User: The target is the C-type lectin domain of human asialoglycoprotein receptor 2.

Target sequence: CCPVNWVEHQGSCYWFSHSGKAWAEAEKYCQLENAHLVVINSWEEQKFIVQHTNPFNTWIGLTDSDGSWKWVDGTDYRHNYKNWAVTQPDNWHGHELGGSEDCVEVQPDGRWNDDFCLQVYRWVCEK

Starting minibinder sequence: QIDKKKFREKFKELAQNALKYAESLEDLIEILSKYAEYFVEKNPEAKEIIYEVKYEVLEELLQ

Predicted starting complex, target first:
């Protein structure tokens, strides 16, 4: 059984925030709950997540802070489901401010965008 | 070395986005302060612009 206020879907439990945090703070929150930022493995999981996050931009558990795209749970990025927006990923957003884009959020249309990791968005934990 | 007008525009977009996700005025102030500290460290020459925009966004909310 999932904890109170967590949503069960296909054998996993999901918690959807109603407040915002920077990516690292959101992951830390999830880890304190013995969870991690959501790892999206399929179109079905993507659809479920977006149904609960729309219309808010929402952090997911994908980052390239160490130079390569990595899912927080160790899932192999190269052979996993991807839903990037047409022009993404790019690393343009944030360079003009002296930062870099290296964390991934789901946009209101469901597509993924790499974004400035200190940006404050809602997030989803999975366990 | 930085384009100050473009920097102001982009930083204002970031700061205004925080309005959508902050839980309270106190939370918003904390978020914007963290942004300011980070970007001043990365862009010391933009310090005045960064704080001007921070206060501008806060003032727009209070009107």
């Amino acid at each position: 059984c999932c904890p109170v206020n967590w949503v069960e879907h296909q054998g996993s439990c999901y918690w959807f925030s109603h407040s915002g945090k920077a990516w690292a703070e959101a992951e830390k929150y999830c880890q304190l709950e013995n969870a991690h930022l959501v790892v999206i493995n399929s179109w079905e999981e993507q659809k479920f997540i977006v149904q609960h996050t729309n219309p808010f931009n929402t952090w997911i558990g994908l980052t390239d802070s160490d130079g390569s795209w990595k899912w927080v749970d160790g899932t192999d990025y190269r052979h996993n489901y991807k839903n990037w927006a047409v022009t993404q990923p790019d690393n343009w957003h944030g360079h003009e401010l002296g930062g870099s884009e290296d964390c991934v959020e789901v946009q209101p249309d469901g597509r993924w965008n790499d974004d400035f990791c200190l940006q404050v968005y809602r997030w989803v934990c999975e366990k | 070395q930085i384009d100050k007008k473009k920097f102001r525009e982009k930083f204002k977009e970031l700061a205004q986005n925080a309005l959508k996700y902050a839980e309270s005025l106190e939370d918003l102030i904390e978020i914007l302060s963290k942004y300011a500290e980070y970007f001043v460290e990365k862009n010391p020459e933009a310090k005045e612009i960064i704080y001007e925009v921070k206060y501008e966004v806060l003032e727009e909310l209070l009107q």

All structures and binding changes here are computed predictions, not measurements.

For the first trial, summarise the binding consequence of changing the binder's Y to H at position 21 and F to V at position 39.

Expert: Predicted binding is about the same, so the start remains the best design so far. The binder's Y21 lies against target F56, V120, Y121 and R122 and hydrogen-bonds to G20 and N57, while its F39 meets target L97 and F116. The variant cannot be placed reliably, so contacts cannot explain the tie.

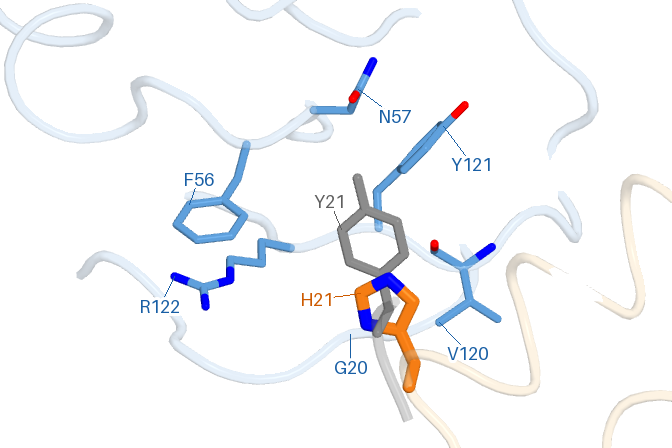
Y to H at position 21, with the old side chain gray, the new one orange, and target residues including F56, N57 and Y121 blue. Each close-up shows one of several predicted models, with close polar atoms joined by dashes; the text counts only contacts that most of the models share.

User: Is Y to H at position 21 with E to Q at position 23 an improvement?

Expert: No, the prediction is roughly equal. The binder's loop residue E23 hydrogen-bonds to target S19, but the variant's placement is too uncertain to say what either new side chain does.

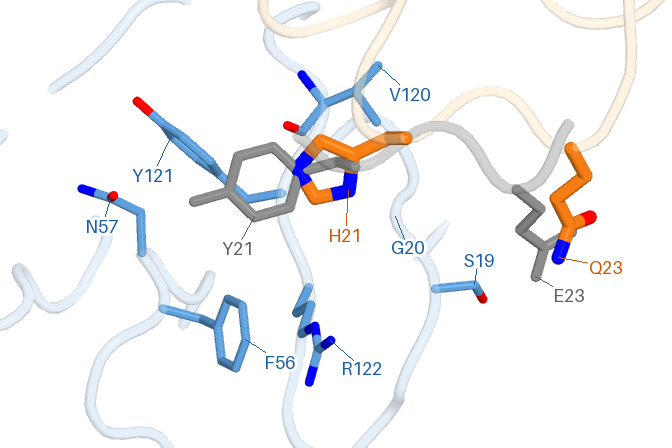
Y to H at position 21 and E to Q at position 23, with target S19, N57 and Y121.

User: Would L to K at position 14 make the binder better?

Expert: Probably, yes, by a large predicted margin, and the edit is kept. In the first helix, leucine touches target F116 and Q119. Lysine lies against target L97 and F116 and forms a salt bridge with D115, suggesting that it adds a matching charge while still covering hydrophobic surface.

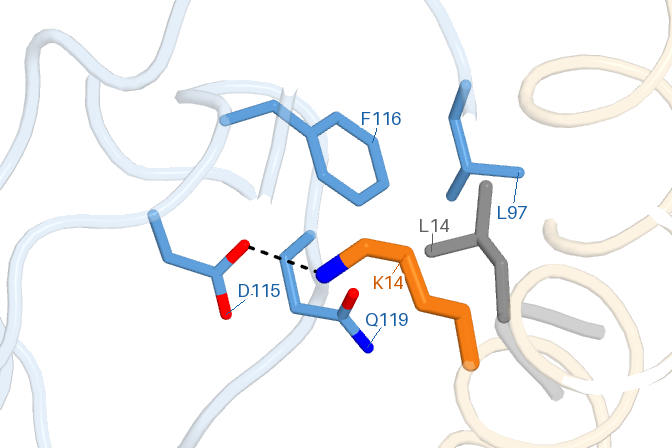
L to K at position 14, with target L97, D115, F116 and Q119.

User: Report the expected outcome of Y to L at position 35.

Expert: Binding is likely impaired relative to the best design so far. This second-helix tyrosine rests on target F116 and Q119 and hydrogen-bonds to Q119 and the V120 backbone. Leucine only grazes target L118 and Q119, probably lacking the reach to fill the site.

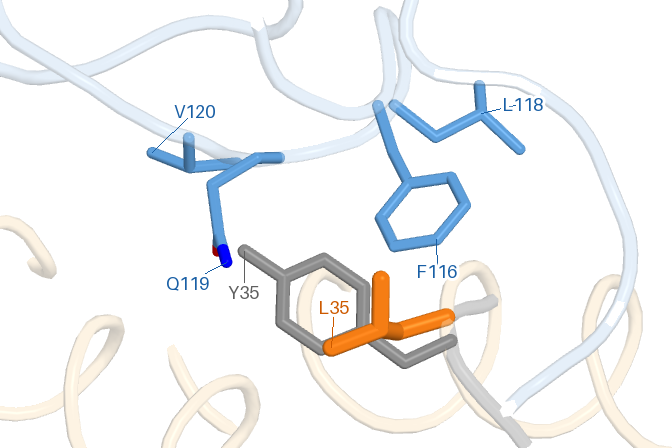
Y to L at position 35, with target F116, L118, Q119 and V120.

User: Does F to Q at position 7 gain or lose affinity?

Expert: It loses predicted affinity. The first-helix ring packs against target E96 and L97, whereas glutamine makes a hydrogen bond to the E96 backbone. That seems a poor trade for nonpolar contact, and binder N43 also loses its bond to target L97.

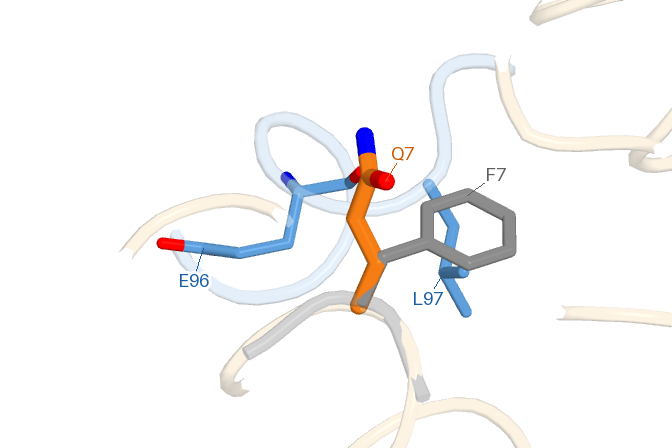
F to Q at position 7, with target E96 and L97.

User: Summarise the effect of A to L at position 46.

Expert: Predicted binding is reduced. Neither side chain at this loop position stays in contact with the target. The binder's K10 and K14 lose touch with target L97, but the contacts offer no direct explanation.

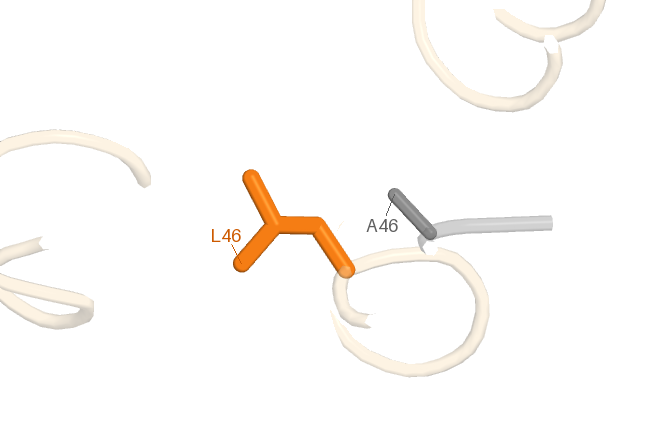
A to L at position 46, with no target residue near enough to draw.

User: Does K to H at position 42 improve on the best design so far?

Expert: No, it is predicted to be roughly equal and is not kept. This second-helix lysine touches target G99, and histidine also reaches G98. Extra contact with these loop glycines appears to add little.

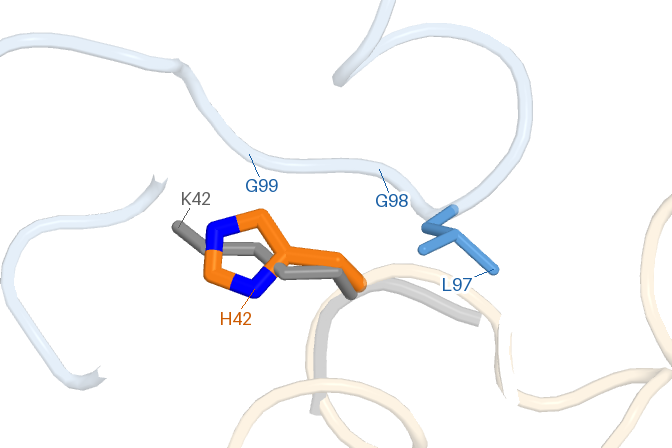
K to H at position 42, with target L97, G98 and G99.

User: Would Y to W at position 35 make the binder better?

Expert: Probably, yes; predicted binding improves, and the edit carries forward. Tryptophan gives up tyrosine's hydrogen bonds to target Q119 and V120, but still covers F116 and Q119, reaches L118 and bonds to its backbone. The broader ring, with its NH donor, plausibly fits this loop better.

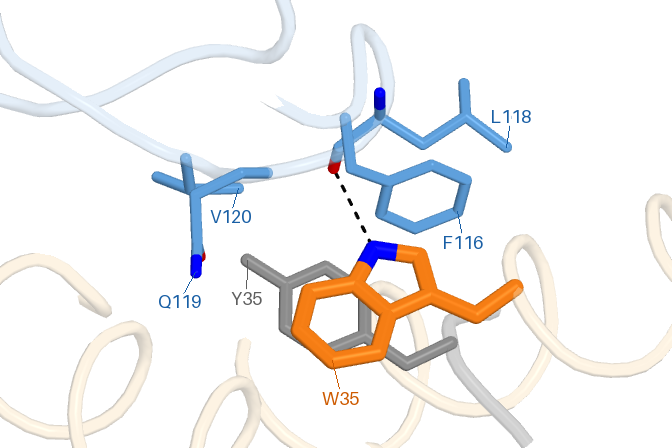
Y to W at position 35, with target F116, L118, Q119 and V120.

User: Report the expected outcome of N to M at position 17 with K to N at position 42.

Expert: Binding is likely improved, and both edits are kept. In the first helix, methionine replaces a hydrogen bond to target Y121 with packing against Q119 and Y121. Binder position 42 goes from brushing target L97 and G98 to no lasting contact. The new packing may help, but this trial cannot separate the edits.

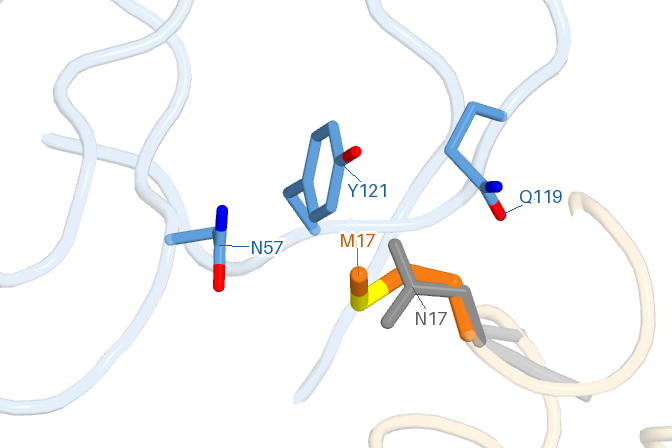
N to M at position 17, with target N57, Q119 and Y121.

User: Tell me whether W to L at position 35 gains or loses affinity.

Expert: It loses a great deal of predicted affinity. Leucine still touches target L118, but loses the backbone hydrogen bond and the contact with F116 and Q119. Being hydrophobic is apparently not enough here.

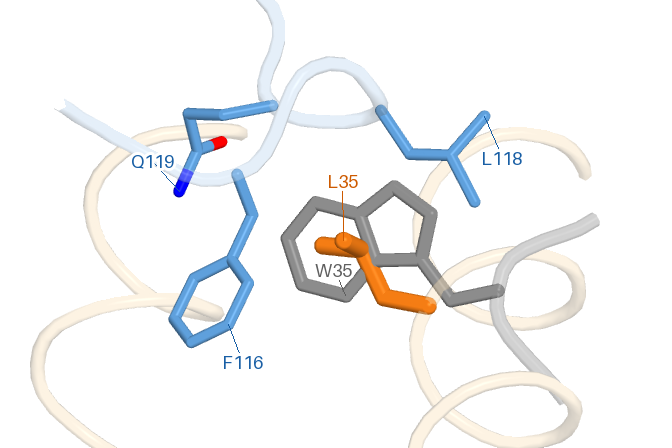
W to L at position 35, with target F116, L118 and Q119.

User: Summarise the consequence of K to H at position 6 with F to W at position 7.

Expert: Modelled binding is reduced. In the first helix, histidine adds a hydrogen bond to lysine's contact with target E96, and tryptophan extends from target L97 to E96. However, binder K10 and K14 leave target W92. That rearrangement may outweigh the gains, though neither edit can be blamed alone.

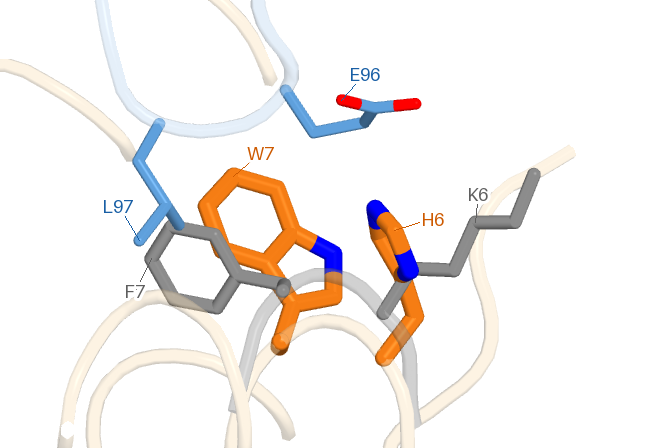
K to H at position 6 and F to W at position 7, with target E96 and L97.

User: Is W to Y at position 35 an improvement now?

Expert: No, it is predicted to be a large step backward. Tyrosine touches target F116, L118, Q119 and V120, but hydrogen-bonds to Q119 and V120 instead of L118. With so much contact remaining, the size of the loss is not readily explained.

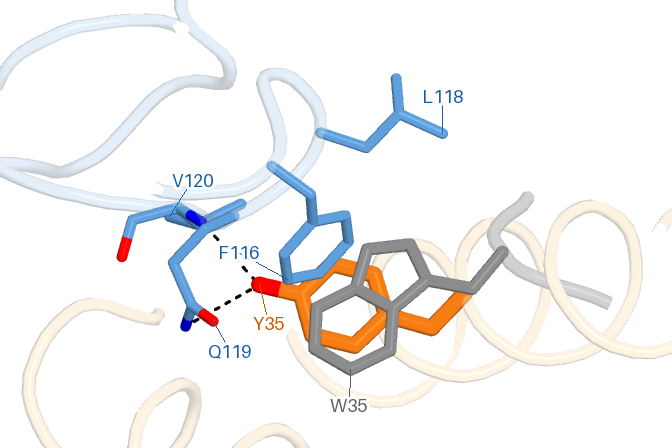
W to Y at position 35, with target F116, L118, Q119 and V120.

User: Would M to Q at position 17 make the binder better?

Expert: Probably not; predicted binding looks unchanged, so methionine stays. Where methionine packs against target Q119 and Y121, glutamine hydrogen-bonds to both and still leans on Y121. A polar side chain of similar length seems to serve equally well.

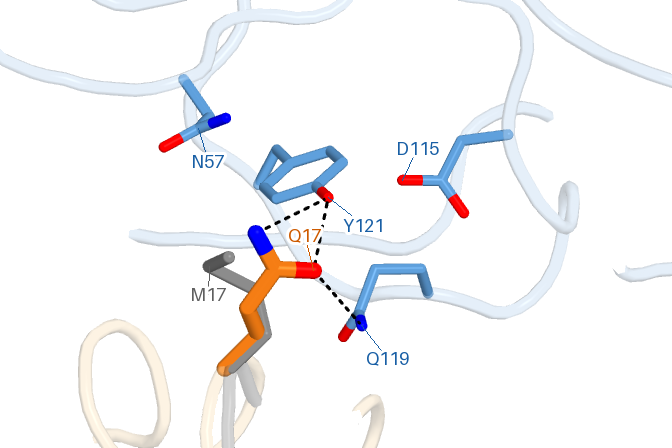
M to Q at position 17, with target N57, D115, Q119 and Y121.

User: Report the expected outcome of W to F at position 35.

Expert: Binding is likely impaired. Phenylalanine retains contact with target F116, L118 and Q119 but cannot donate a hydrogen bond to the L118 backbone. That bond, ring size or both may matter. The contacts leave unclear why tyrosine fares worse still.

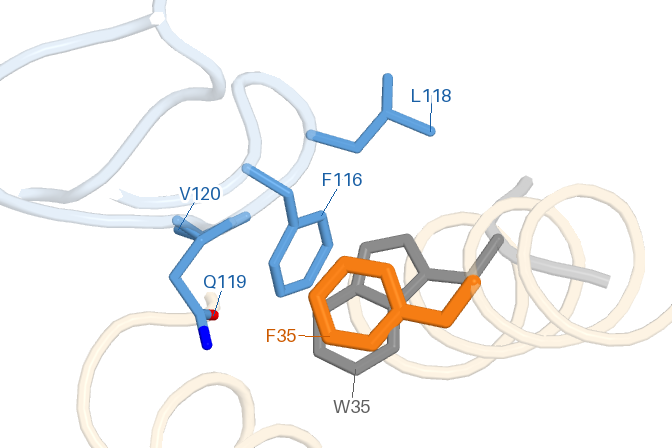
W to F at position 35, with target F116, L118, Q119 and V120.

User: Does K to R at position 6 with K to Y at position 14 gain or lose affinity?

Expert: It loses computed affinity. Arginine turns a contact with target E96 into a salt bridge. Tyrosine meets target L97 and F116 and hydrogen-bonds to E101, but gives up W92 and the D115 salt bridge. Losing that charge pair is a plausible cause, although the edits are not separated.

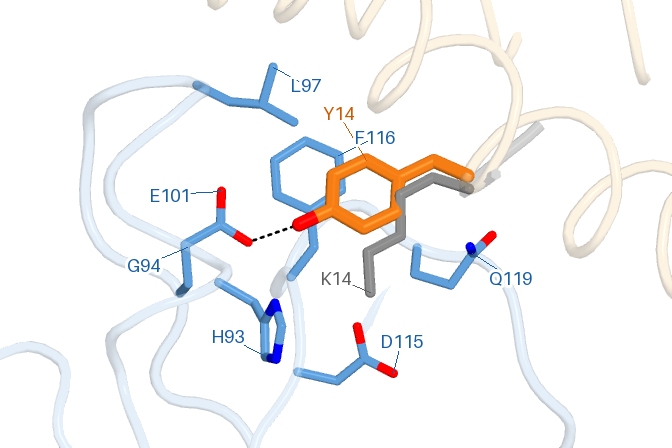
K to Y at position 14, with target L97, E101, D115 and F116.

User: Summarise the effect of W to M at position 35 with N to M at position 43.

Expert: Predicted binding is greatly reduced. Binder M35 only skims target F116 and Q119, and the binder's loop residue M43 only skims target H95 through G98. The backbone hydrogen bonds to target L118 and L97 both disappear. Earlier trials suggest that losing tryptophan could account for much of this.

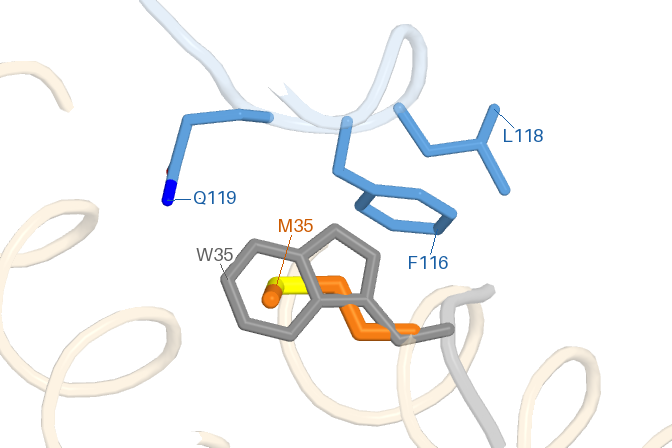
W to M at position 35, with target F116, L118 and Q119.

User: Is K to S at position 10 an improvement?

Expert: No, it is computed to be roughly equal, so lysine stays. Both side chains touch target W92 from the first helix, which suggests that this contact needs neither length nor charge.

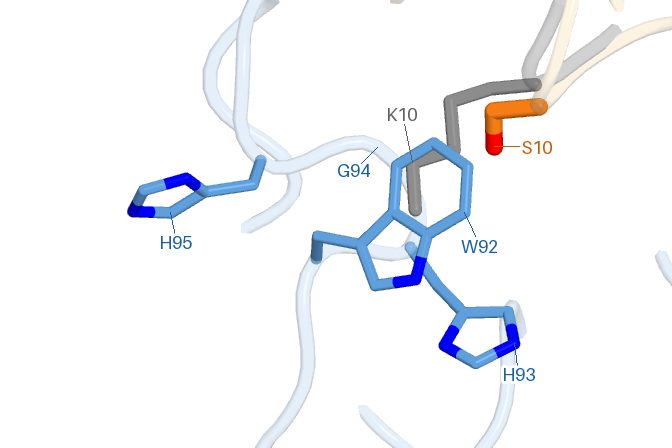
K to S at position 10, with target W92, H93, G94 and H95.

User: Would K to H at position 10 with N to F at position 43 make the binder better?

Expert: Probably not; the prediction looks unchanged, and neither edit is kept. Histidine preserves the contact with target W92. Phenylalanine loses asparagine's hydrogen bond to target L97 but lies against L97 and G98, possibly an even exchange.

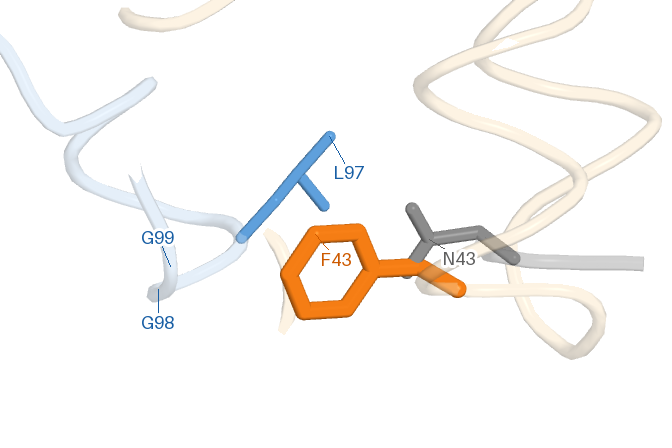
N to F at position 43, with target L97, G98 and G99.

User: Which design is best overall, and what does this target want from a binder?

Expert: The best design carries L to K at position 14, N to M at position 17, Y to W at position 35 and K to N at position 42. It is predicted to bind far better than the start, with a confidently modelled interface.

Its sequence is: QIDKKKFREKFKEKAQMALKYAESLEDLIEILSKWAEYFVENNPEAKEIIYEVKYEVLEELLQ

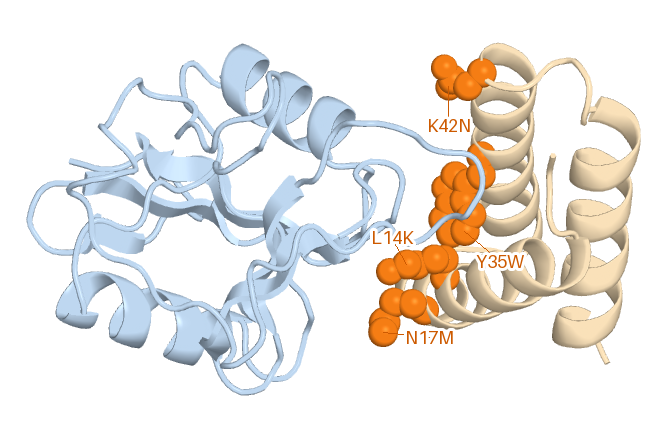
The final complex, with the target pale blue, the binder pale orange and the side chains that differ from the start as orange spheres.

The predictions most clearly favor lysine at binder position 14, pairing with target D115, and tryptophan at position 35, covering target F116, L118 and Q119 while bonding to the L118 backbone. They also prefer phenylalanine to glutamine at position 7, beside target L97. At position 17, methionine and glutamine suit target Q119 and Y121 about equally.

The binder's Y21, I31, Y38 and F39 supply surrounding packing, though positions 31 and 38 are untested and edits at 21 and 39 give only ties with uncertain structures. Positions 10 and 42 appear tolerant.

The predictions argue against anything smaller than tryptophan at position 35, and against leucine at position 14 or 46. They also disfavor histidine at 6 paired with tryptophan at 7, and arginine at 6 paired with tyrosine at 14.